Reading a zinc protease surface: what helps a small binder fit

The landmark of this site is a proline. It sits in a short loop of the target, an ATP-dependent zinc protease from a Gammaproteobacteria bacterium, with strands on either side. The binder is a 64-residue minibinder whose second helix, following loop and third helix cover much of the site. All the structures here, and all the effects on binding, are computer predictions, not measurements.

Target sequence: MPRMLVACIVSALAATTWAKPRVLGWLEWAWLEPGHIRLKAKLDTGAKTSSIDADQITLFERDDEQWVRFRVPLSRRPDDTTHAEDVFYELPLAGRKKIKDHVLEPAKRYVVEMALCIGGRTFTTPVTLADRSRFNYPLLLGRVALQGRMMVDPAQKYTADRTCARPKKAPAPKTGDDTP
Starting design: MFEFLKDYVKNMSDEELEEYGKVLFEVMKKTRFNKEFTRQFDKFKKAGLSADDFVAELKKLKRQ

Predicted starting complex, target first:
């Protein structure tokens, strides 16, 4: 009789602990990494891909690869983040989306892989860089980000607990009706 | 090293912290964010330290 059953049991326990999906609200705090930048995120099952509010977007080469430098304009939404200053990222280009520009030059939207912490889970997901200055929420998470990781309750918001951390003392846990 | 991460990780379970640390390590290999974070991470990489070493560092910070 092989003793492989013990190894299988250990593996199953690890997978079970890790595989449980978290139920989140349609609006949550997410932390963008690196830097632990807090943003309001709309969890949108009607969208396939995610997008983030970004500007000052520049394509450049580094080590024979294409990279994107962009600003996340946190100063436009001071109540939505714990960071008062705009932040810049430089990330490898992960893809491109063309959008039809009916009047001027064709618009380009770059896709980058960004790391997020939300609802006790940390992962990377493709995110389109877009001008979201006219939207209430700087970050939209689509099905690619949500699939296999979290379920969305349209009746709830701000259900994420302390697991993606508060750098400051915070009030007692809320039921998701609190606004920062 | 990475003292600014202490407040980020102190409320994580060990399982959440391991996931966080592994993801952050891989992203920092391919991200430039700000000069101080990049400087500390570049020093970490030049010392030959791995993702597991980074998670261990975060566990030390959590327990302080």
């Amino acid at each position: 009789m092989p003793r492989m059953l013990v190894a299988c049991i250990v593996s199953a326990l690890a997978a079970t602990t890790w595989a449980k999906p978290r139920v989140l609200g349609w609006l949550e705090w997410a932390w963008l990494e690196p830097g632990h930048i807090r943003l309001k995120a709309k969890l949108d099952t009607g969208a396939k891909t995610s997008s983030i509010d970004a500007d000052q977007i520049t394509l450049f080469e580094r080590d024979d690869e294409q990279w994107v430098r962009f600003r996340v304009p946190l100063s436009r939404r001071p109540d939505d983040t714990t960071h008062a200053e705009d932040v810049f990222y430089e990330l490898p280009l992960a893809g491109r989306k063309k959008i039809k520009d009916h009047v001027l030059e064709p618009a380009k939207r770059y896709v980058v892989e960004m790391a997020l912490c939300i609802g006790g889970r940390t992962f990377t997901t493709p995110v389109t860089l877009a001008d979201r200055s006219r939207f209430n929420y700087p970050l939209l998470l689509g099905r690619v980000a949500l699939q296999g990781r979290m379920m969305v309750d349209p009746a709830q918001k701000y259900t994420a607990d302390r697991t993606c951390a508060r750098p400051k003392k915070a009030p007692a846990p809320k039921t998701g009706d609190d606004t920062p | 090293m990475f003292e600014f991460l202490k407040d980020y990780v102190k409320n994580m379970s060990d399982e959440e912290l391991e996931e966080y640390g592994k993801v952050l390590f891989e992203v920092m290999k391919k991200t430039r964010f700000n000069k101080e974070f990049t400087r500390q991470f570049d020093k970490f990489k030049k010392a030959g330290l791995s993702a597991d070493d980074f998670v261990a560092e975060l566990k030390k910070l959590k327990r302080q």

The proline is the target's P34, between E33 and G35. In the starting design it meets the binder's L24 and M28 from helix 2, T31 and F33 from the loop, and F37 from helix 3. Nearby, the binder's Y20 hydrogen-bonds to the target's E33, and the binder's E19 forms a salt bridge with the target's R121. The binder's R32 lies close to the target's R62, a pairing of like charges. Each variant below changes the current lead, which at first is this starting design.

1. What happens when two helix 2 positions change together, E26→K + M28→L? The variant ranks higher, and both replacements carry forward. The old E26 has no steady contact with the target, and K26 only grazes the target's T124. At position 28, leucine rests against the target's P34 just as methionine did. The contacts are so similar that they do not explain the gain, and the two replacements cannot be told apart.

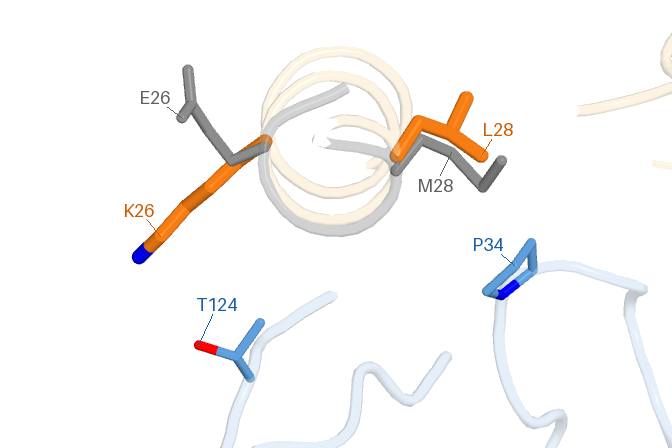
The old side chains (gray) and new ones (orange) of M28→L and E26→K, near the target's P34 and T124 (blue). These views use one predicted model apiece and draw its polar contacts as dashes; the text counts only contacts that most of the models share.

2. Now consider helix 1, with D7→E + Y8→R. Does the new lead improve? No: this variant ranks lower, and the lead stays as it is. D7 had only a glancing contact with the target's R166, which E7 loses. R8 stays against the target's H36, as Y8 did, and adds a salt bridge with the target's E33. An extra charge pair would usually look helpful, so the contacts do not account for the result.

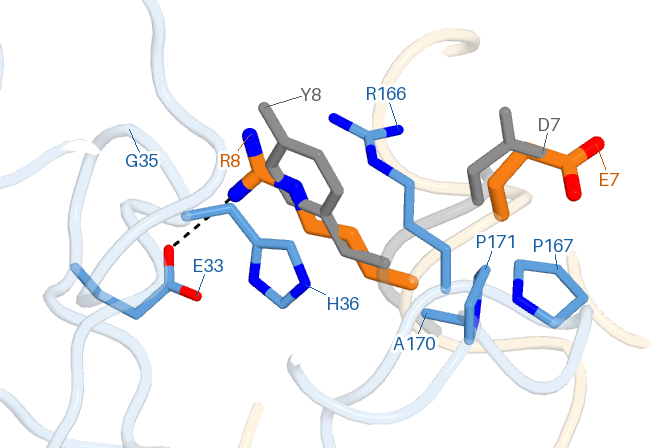
Y8→R and D7→E, drawn with target residues including E33, H36 and R166.

3. Suppose a single residue in the middle of helix 2 changes, Y20→E. How does the variant compare? It is expected to be a much weaker binder, and the lead is kept. Y20 hydrogen-bonds to the target's E33 and also lies against T122. E20 gives up the E33 contact and bonds to T122 instead, while the whole pose shifts and the neighboring E19 loses its salt bridge with the target's R121. A likely reason is charge: a second acid is poorly suited to a place beside E33.

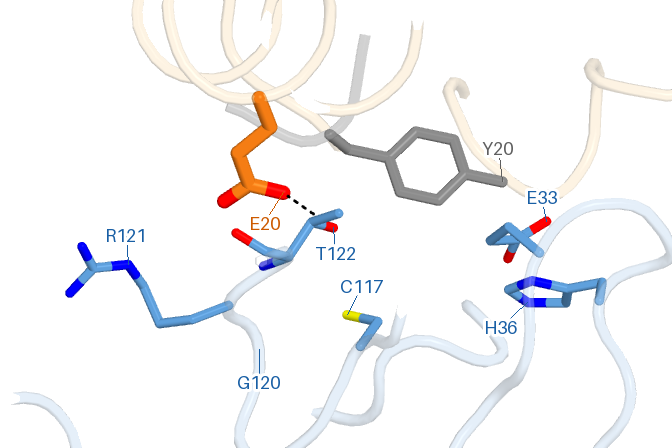
Y20→E, with target residues including E33, R121 and T122.

4. What if the same tyrosine loses only its hydroxyl while the loop changes too, Y20→F + F33→P? The predicted effect is strongly negative, and the variant is set aside. In the lead, Y20 bonds to the target's E33, and F33 nestles among P34, G35, I37, V87 and Y89. With both replacements, the model no longer settles on a trustworthy binding arrangement, so there are no new contacts to read. Phenylalanine cannot make the hydroxyl's hydrogen bond and proline lacks an aromatic ring; either loss may contribute, but the pair cannot be separated.

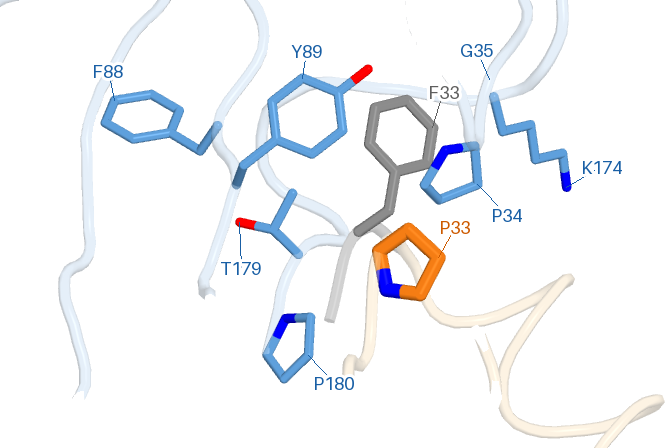
F33→P, the variant laid onto the earlier design's pose, with target residues including P34, G35 and Y89.

5. Next to Y20 sits an acid. What does E19→Y do on its own? It ranks far worse, so E19 remains. In the lead, the E19 side chain forms a salt bridge with the target's R121 and a hydrogen bond to the backbone of T122. The tyrosine variant gives no reliable placement on the target. The plain inference is that a neutral ring cannot replace a negative charge opposite an arginine.

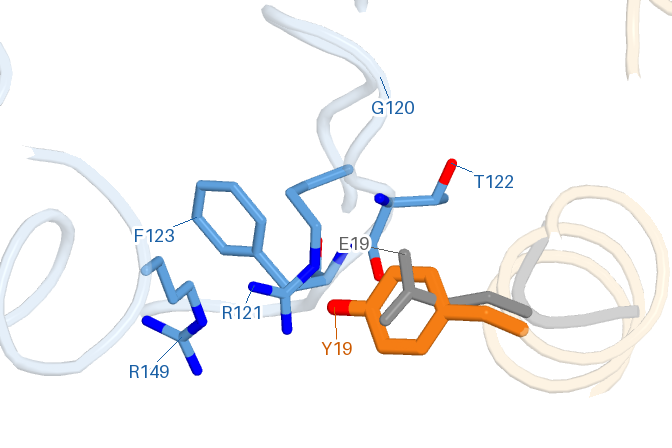
E19→Y, the variant laid onto the earlier design's pose, with target residues including R121 and T122.

6. Further along helix 2, how much can one small replacement matter, L24→S? A great deal: the variant ranks far lower, and L24 stays in the lead. The leucine lies against the target's P34. The serine leaves that proline and makes only a faint contact with the target's E33. Serine is smaller and more polar, which probably makes it a poor partner for a greasy proline.

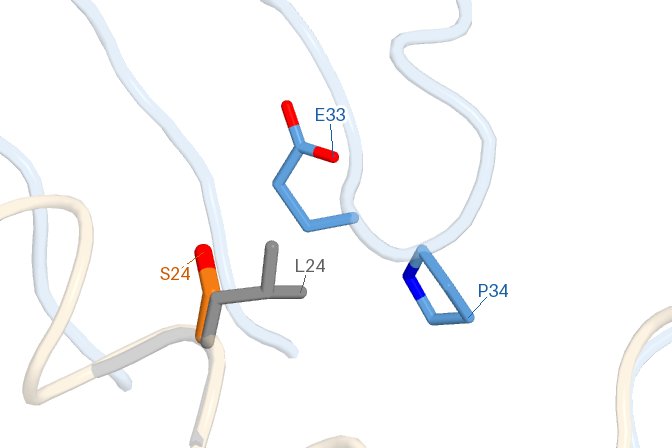
L24→S, with the target's E33 and P34.

7. Position 28 comes up again, this time with a helix 1 change: D7→E + L28→Y. Is the larger side chain welcome? The variant is expected to be a weaker binder, and it is not adopted. Where L28 sits firmly against the target's P34, Y28 merely skims it. E7 again loses the slight contact with the target's R166. Tyrosine's bulk may suit this spot less well than leucine, though D7→E could share the blame.

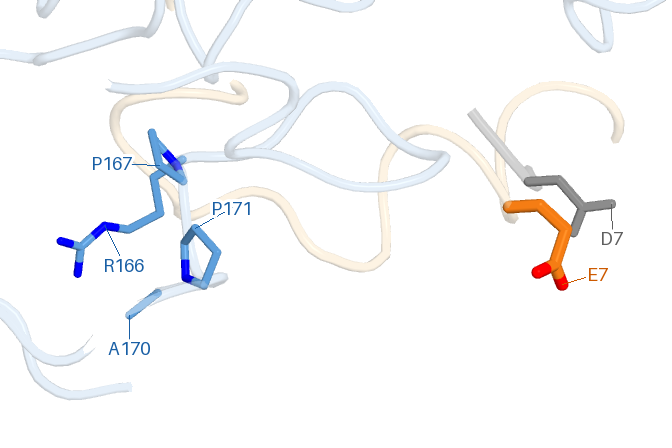
D7→E, with target residues including R166 and P167.

8. What follows from adding one methyl group in helix 2 and removing a ring in the loop, V23→I + F33→G? The predicted effect is strongly negative, and neither replacement is kept. V23 touches the target's T122 and F123, while F33 fills the area around P34, G35, I37, V87 and Y89. The variant's model offers no dependable pose. Glycine has no side chain to cover that greasy patch, a likely cause, but V23→I is not tested alone.

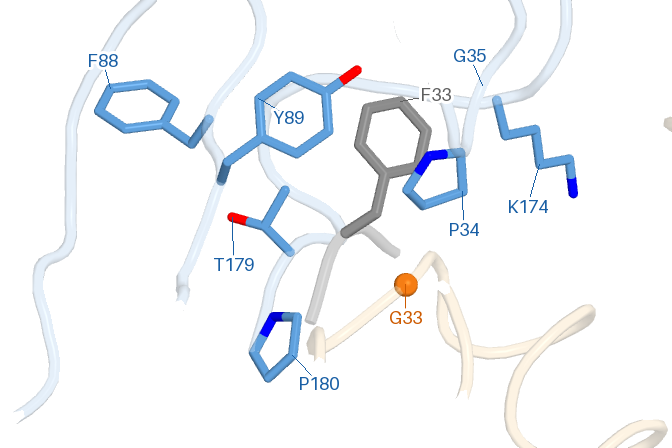
F33→G, the variant laid onto the earlier design's pose, with target residues including P34, G35 and Y89.

9. Could another greasy residue stand in for the loop phenylalanine, as in K26→M + F33→L? The variant ranks far worse, and the lead is unchanged. L33 still reaches the target's P34 and Y89 but loses G35, I37 and V87. The neighboring R32 also loses its backbone-to-backbone hydrogen bond with the target's E90. Position 26 grazes T124 before and after. Leucine is greasy but not aromatic and covers less here, which may be why it falls short.

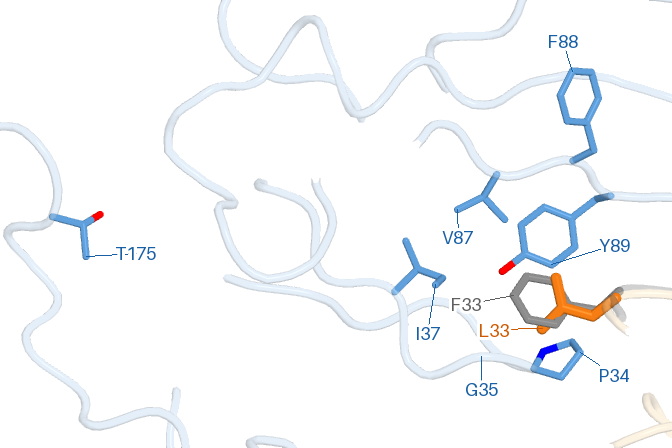
F33→L, with target residues including P34, G35, I37, V87 and Y89.

10. Helix 3 has one residue near the proline. What does a single added hydroxyl do there, F37→Y? This variant ranks better, and Y37 joins the lead. F37 rests against the target's P34 and G35; Y37 keeps both contacts and adds a hydrogen bond from its side chain to the backbone of G35. As this is the only replacement, the predicted gain belongs to it, and the new bond is the likely reason.

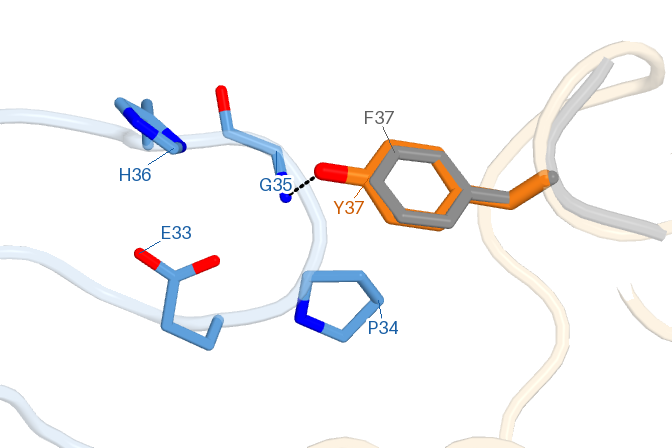
F37→Y, with the target's E33, P34, G35 and H36.

11. What if two side chains shrink at once, Y8→T in helix 1 + V27→A in helix 2? The variant is expected to be a stronger binder, and it becomes the current lead. T8 still meets the target's H36. A27 has only a light touch on the target's A115, where V27 had a firmer one. Elsewhere, T31 gains contact with the target's Y89, while K30 loses a salt bridge with E65. These mixed changes do not clearly explain the improvement, nor do they show which replacement brings it.

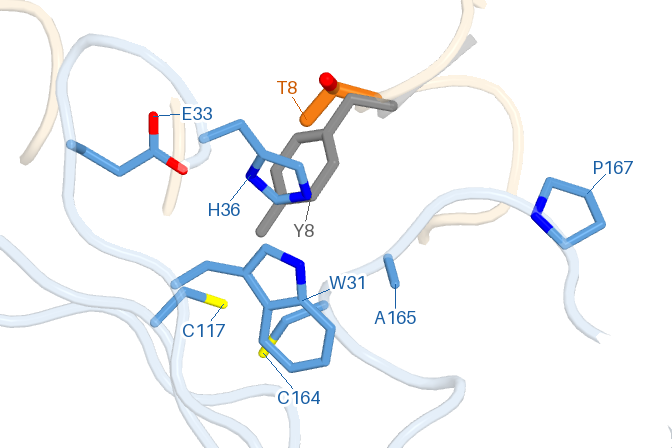
Y8→T, with target residues including E33, H36 and P167.

12. The binder's R32 still sits near the target's R62. Does R32→H + Y37→R improve matters? The variant ranks far lower, so both old residues stay. H32 touches the target's R62, W67 and E90 and keeps the backbone bond with E90. R37 bonds to the backbones of G35 and H36 but no longer lies against P34. Contacts from E19 to R121 and from K30 to P92 also disappear. Losing the aromatic ring at 37 may be costly, but the pair leaves R32→H unjudged.

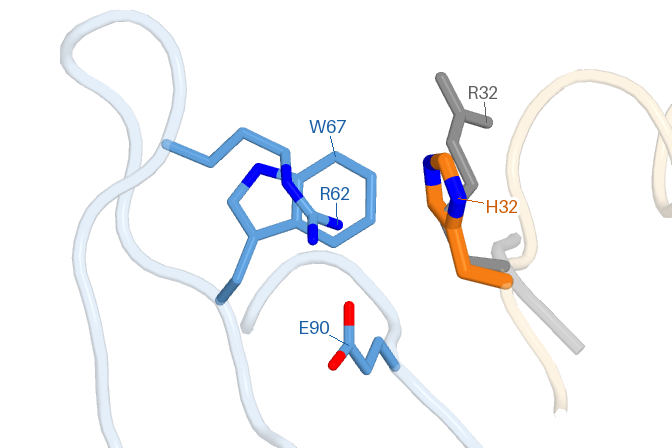
R32→H, with the target's R62, W67 and E90.

13. How does the lead respond to a shorter acid and a larger ring, E19→D + Y37→W? The predicted effect is negative, and the lead holds. D19 loses the salt bridge with the target's R121 and the bond to T122's backbone, keeping just a faint contact with T122. W37 still covers P34 and G35 but drops the hydrogen bond to G35's backbone. Aspartate is one carbon shorter than glutamate, which may explain its lost reach; the two effects remain mixed.

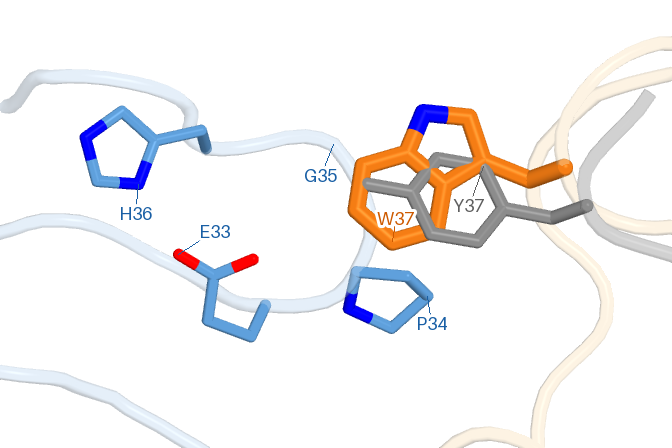
Y37→W, with the target's E33, P34, G35 and H36.

14. What becomes of helix 2 with E19→H + L24→K? The variant is expected to be a much weaker binder, and it is dropped. E19 pairs with the target's R121, and L24 covers P34. With both replaced, the prediction finds no arrangement it can stand behind. Histidine lacks glutamate's negative charge and lysine puts a charge where a greasy side chain sat, so either may contribute.

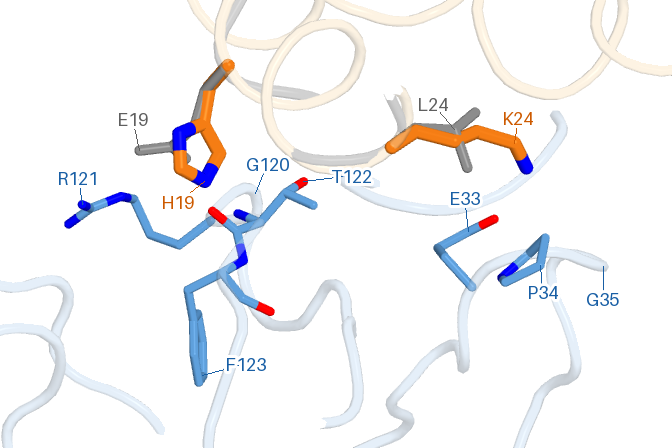
E19→H and L24→K, the variant laid onto the earlier design's pose, with target residues including P34, R121 and T122.

15. Finally for helix 3, can a polar side chain without a ring serve at position 37, Y37→Q? It ranks far worse, and Y37 stays. The tyrosine both covers the target's P34 and G35 and bonds to the backbone of G35. The glutamine variant has no pose that can be trusted. Glutamine can form hydrogen bonds but has no aromatic face, and that missing ring is the probable weakness.

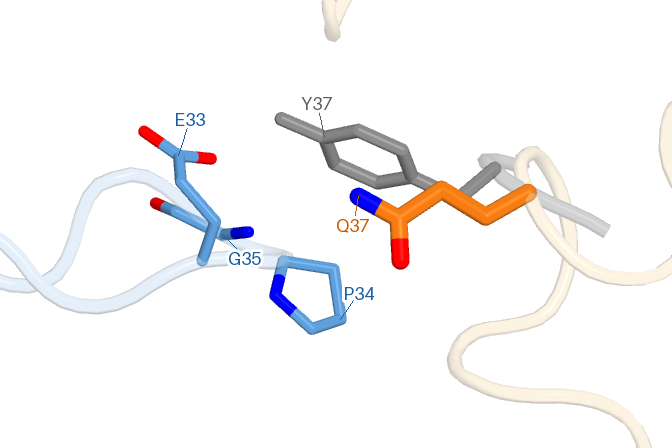
Y37→Q, with the target's E33, P34 and G35.

The overall best is therefore the variant from paragraph 11, which carries E26→K, M28→L, F37→Y, Y8→T and V27→A. It ranks far better than the starting design, and its interface is modelled with confidence.

Final design: MFEFLKDTVKNMSDEELEEYGKVLFKALKKTRFNKEYTRQFDKFKKAGLSADDFVAELKKLKRQ

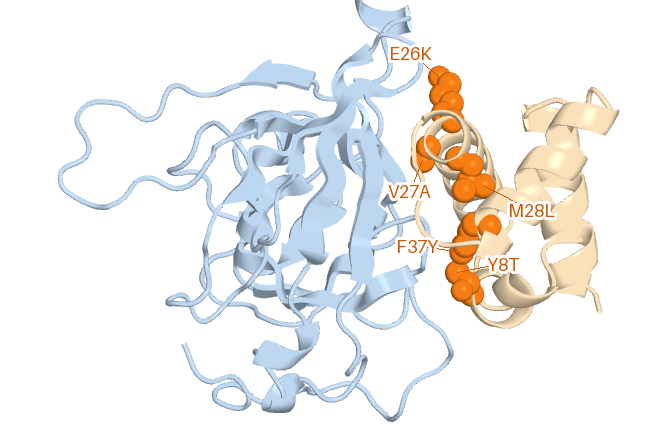
The whole final complex, with the target in pale blue, the binder in pale orange, and the side chains that differ from the start as orange spheres.

What does this target want from a binder? The predictions favor a greasy cover over the target's P34, with leucine at binder position 24; serine alone there is strongly unfavorable. Leucine also suits position 28, while tyrosine looks less suitable, though each was tested alongside another change. At 33, phenylalanine reaches across P34 to Y89, and proline, glycine and leucine all accompany large losses, always in pairs. At 37, tyrosine is favored because it joins an aromatic ring to a bond with G35's backbone. Phenylalanine is workable but ranks lower, and glutamine is a poor choice.

Beside the proline, the predictions favor glutamate at 19, facing the target's R121, and tyrosine at 20, facing E33. Tyrosine at 19 or glutamate at 20 is costly even alone. Small side chains at 8 and 27 are tolerated together, with the credit unsettled. The things to avoid are an acid next to E33, the loss of the negative charge facing R121, and polar replacements where the binder covers P34.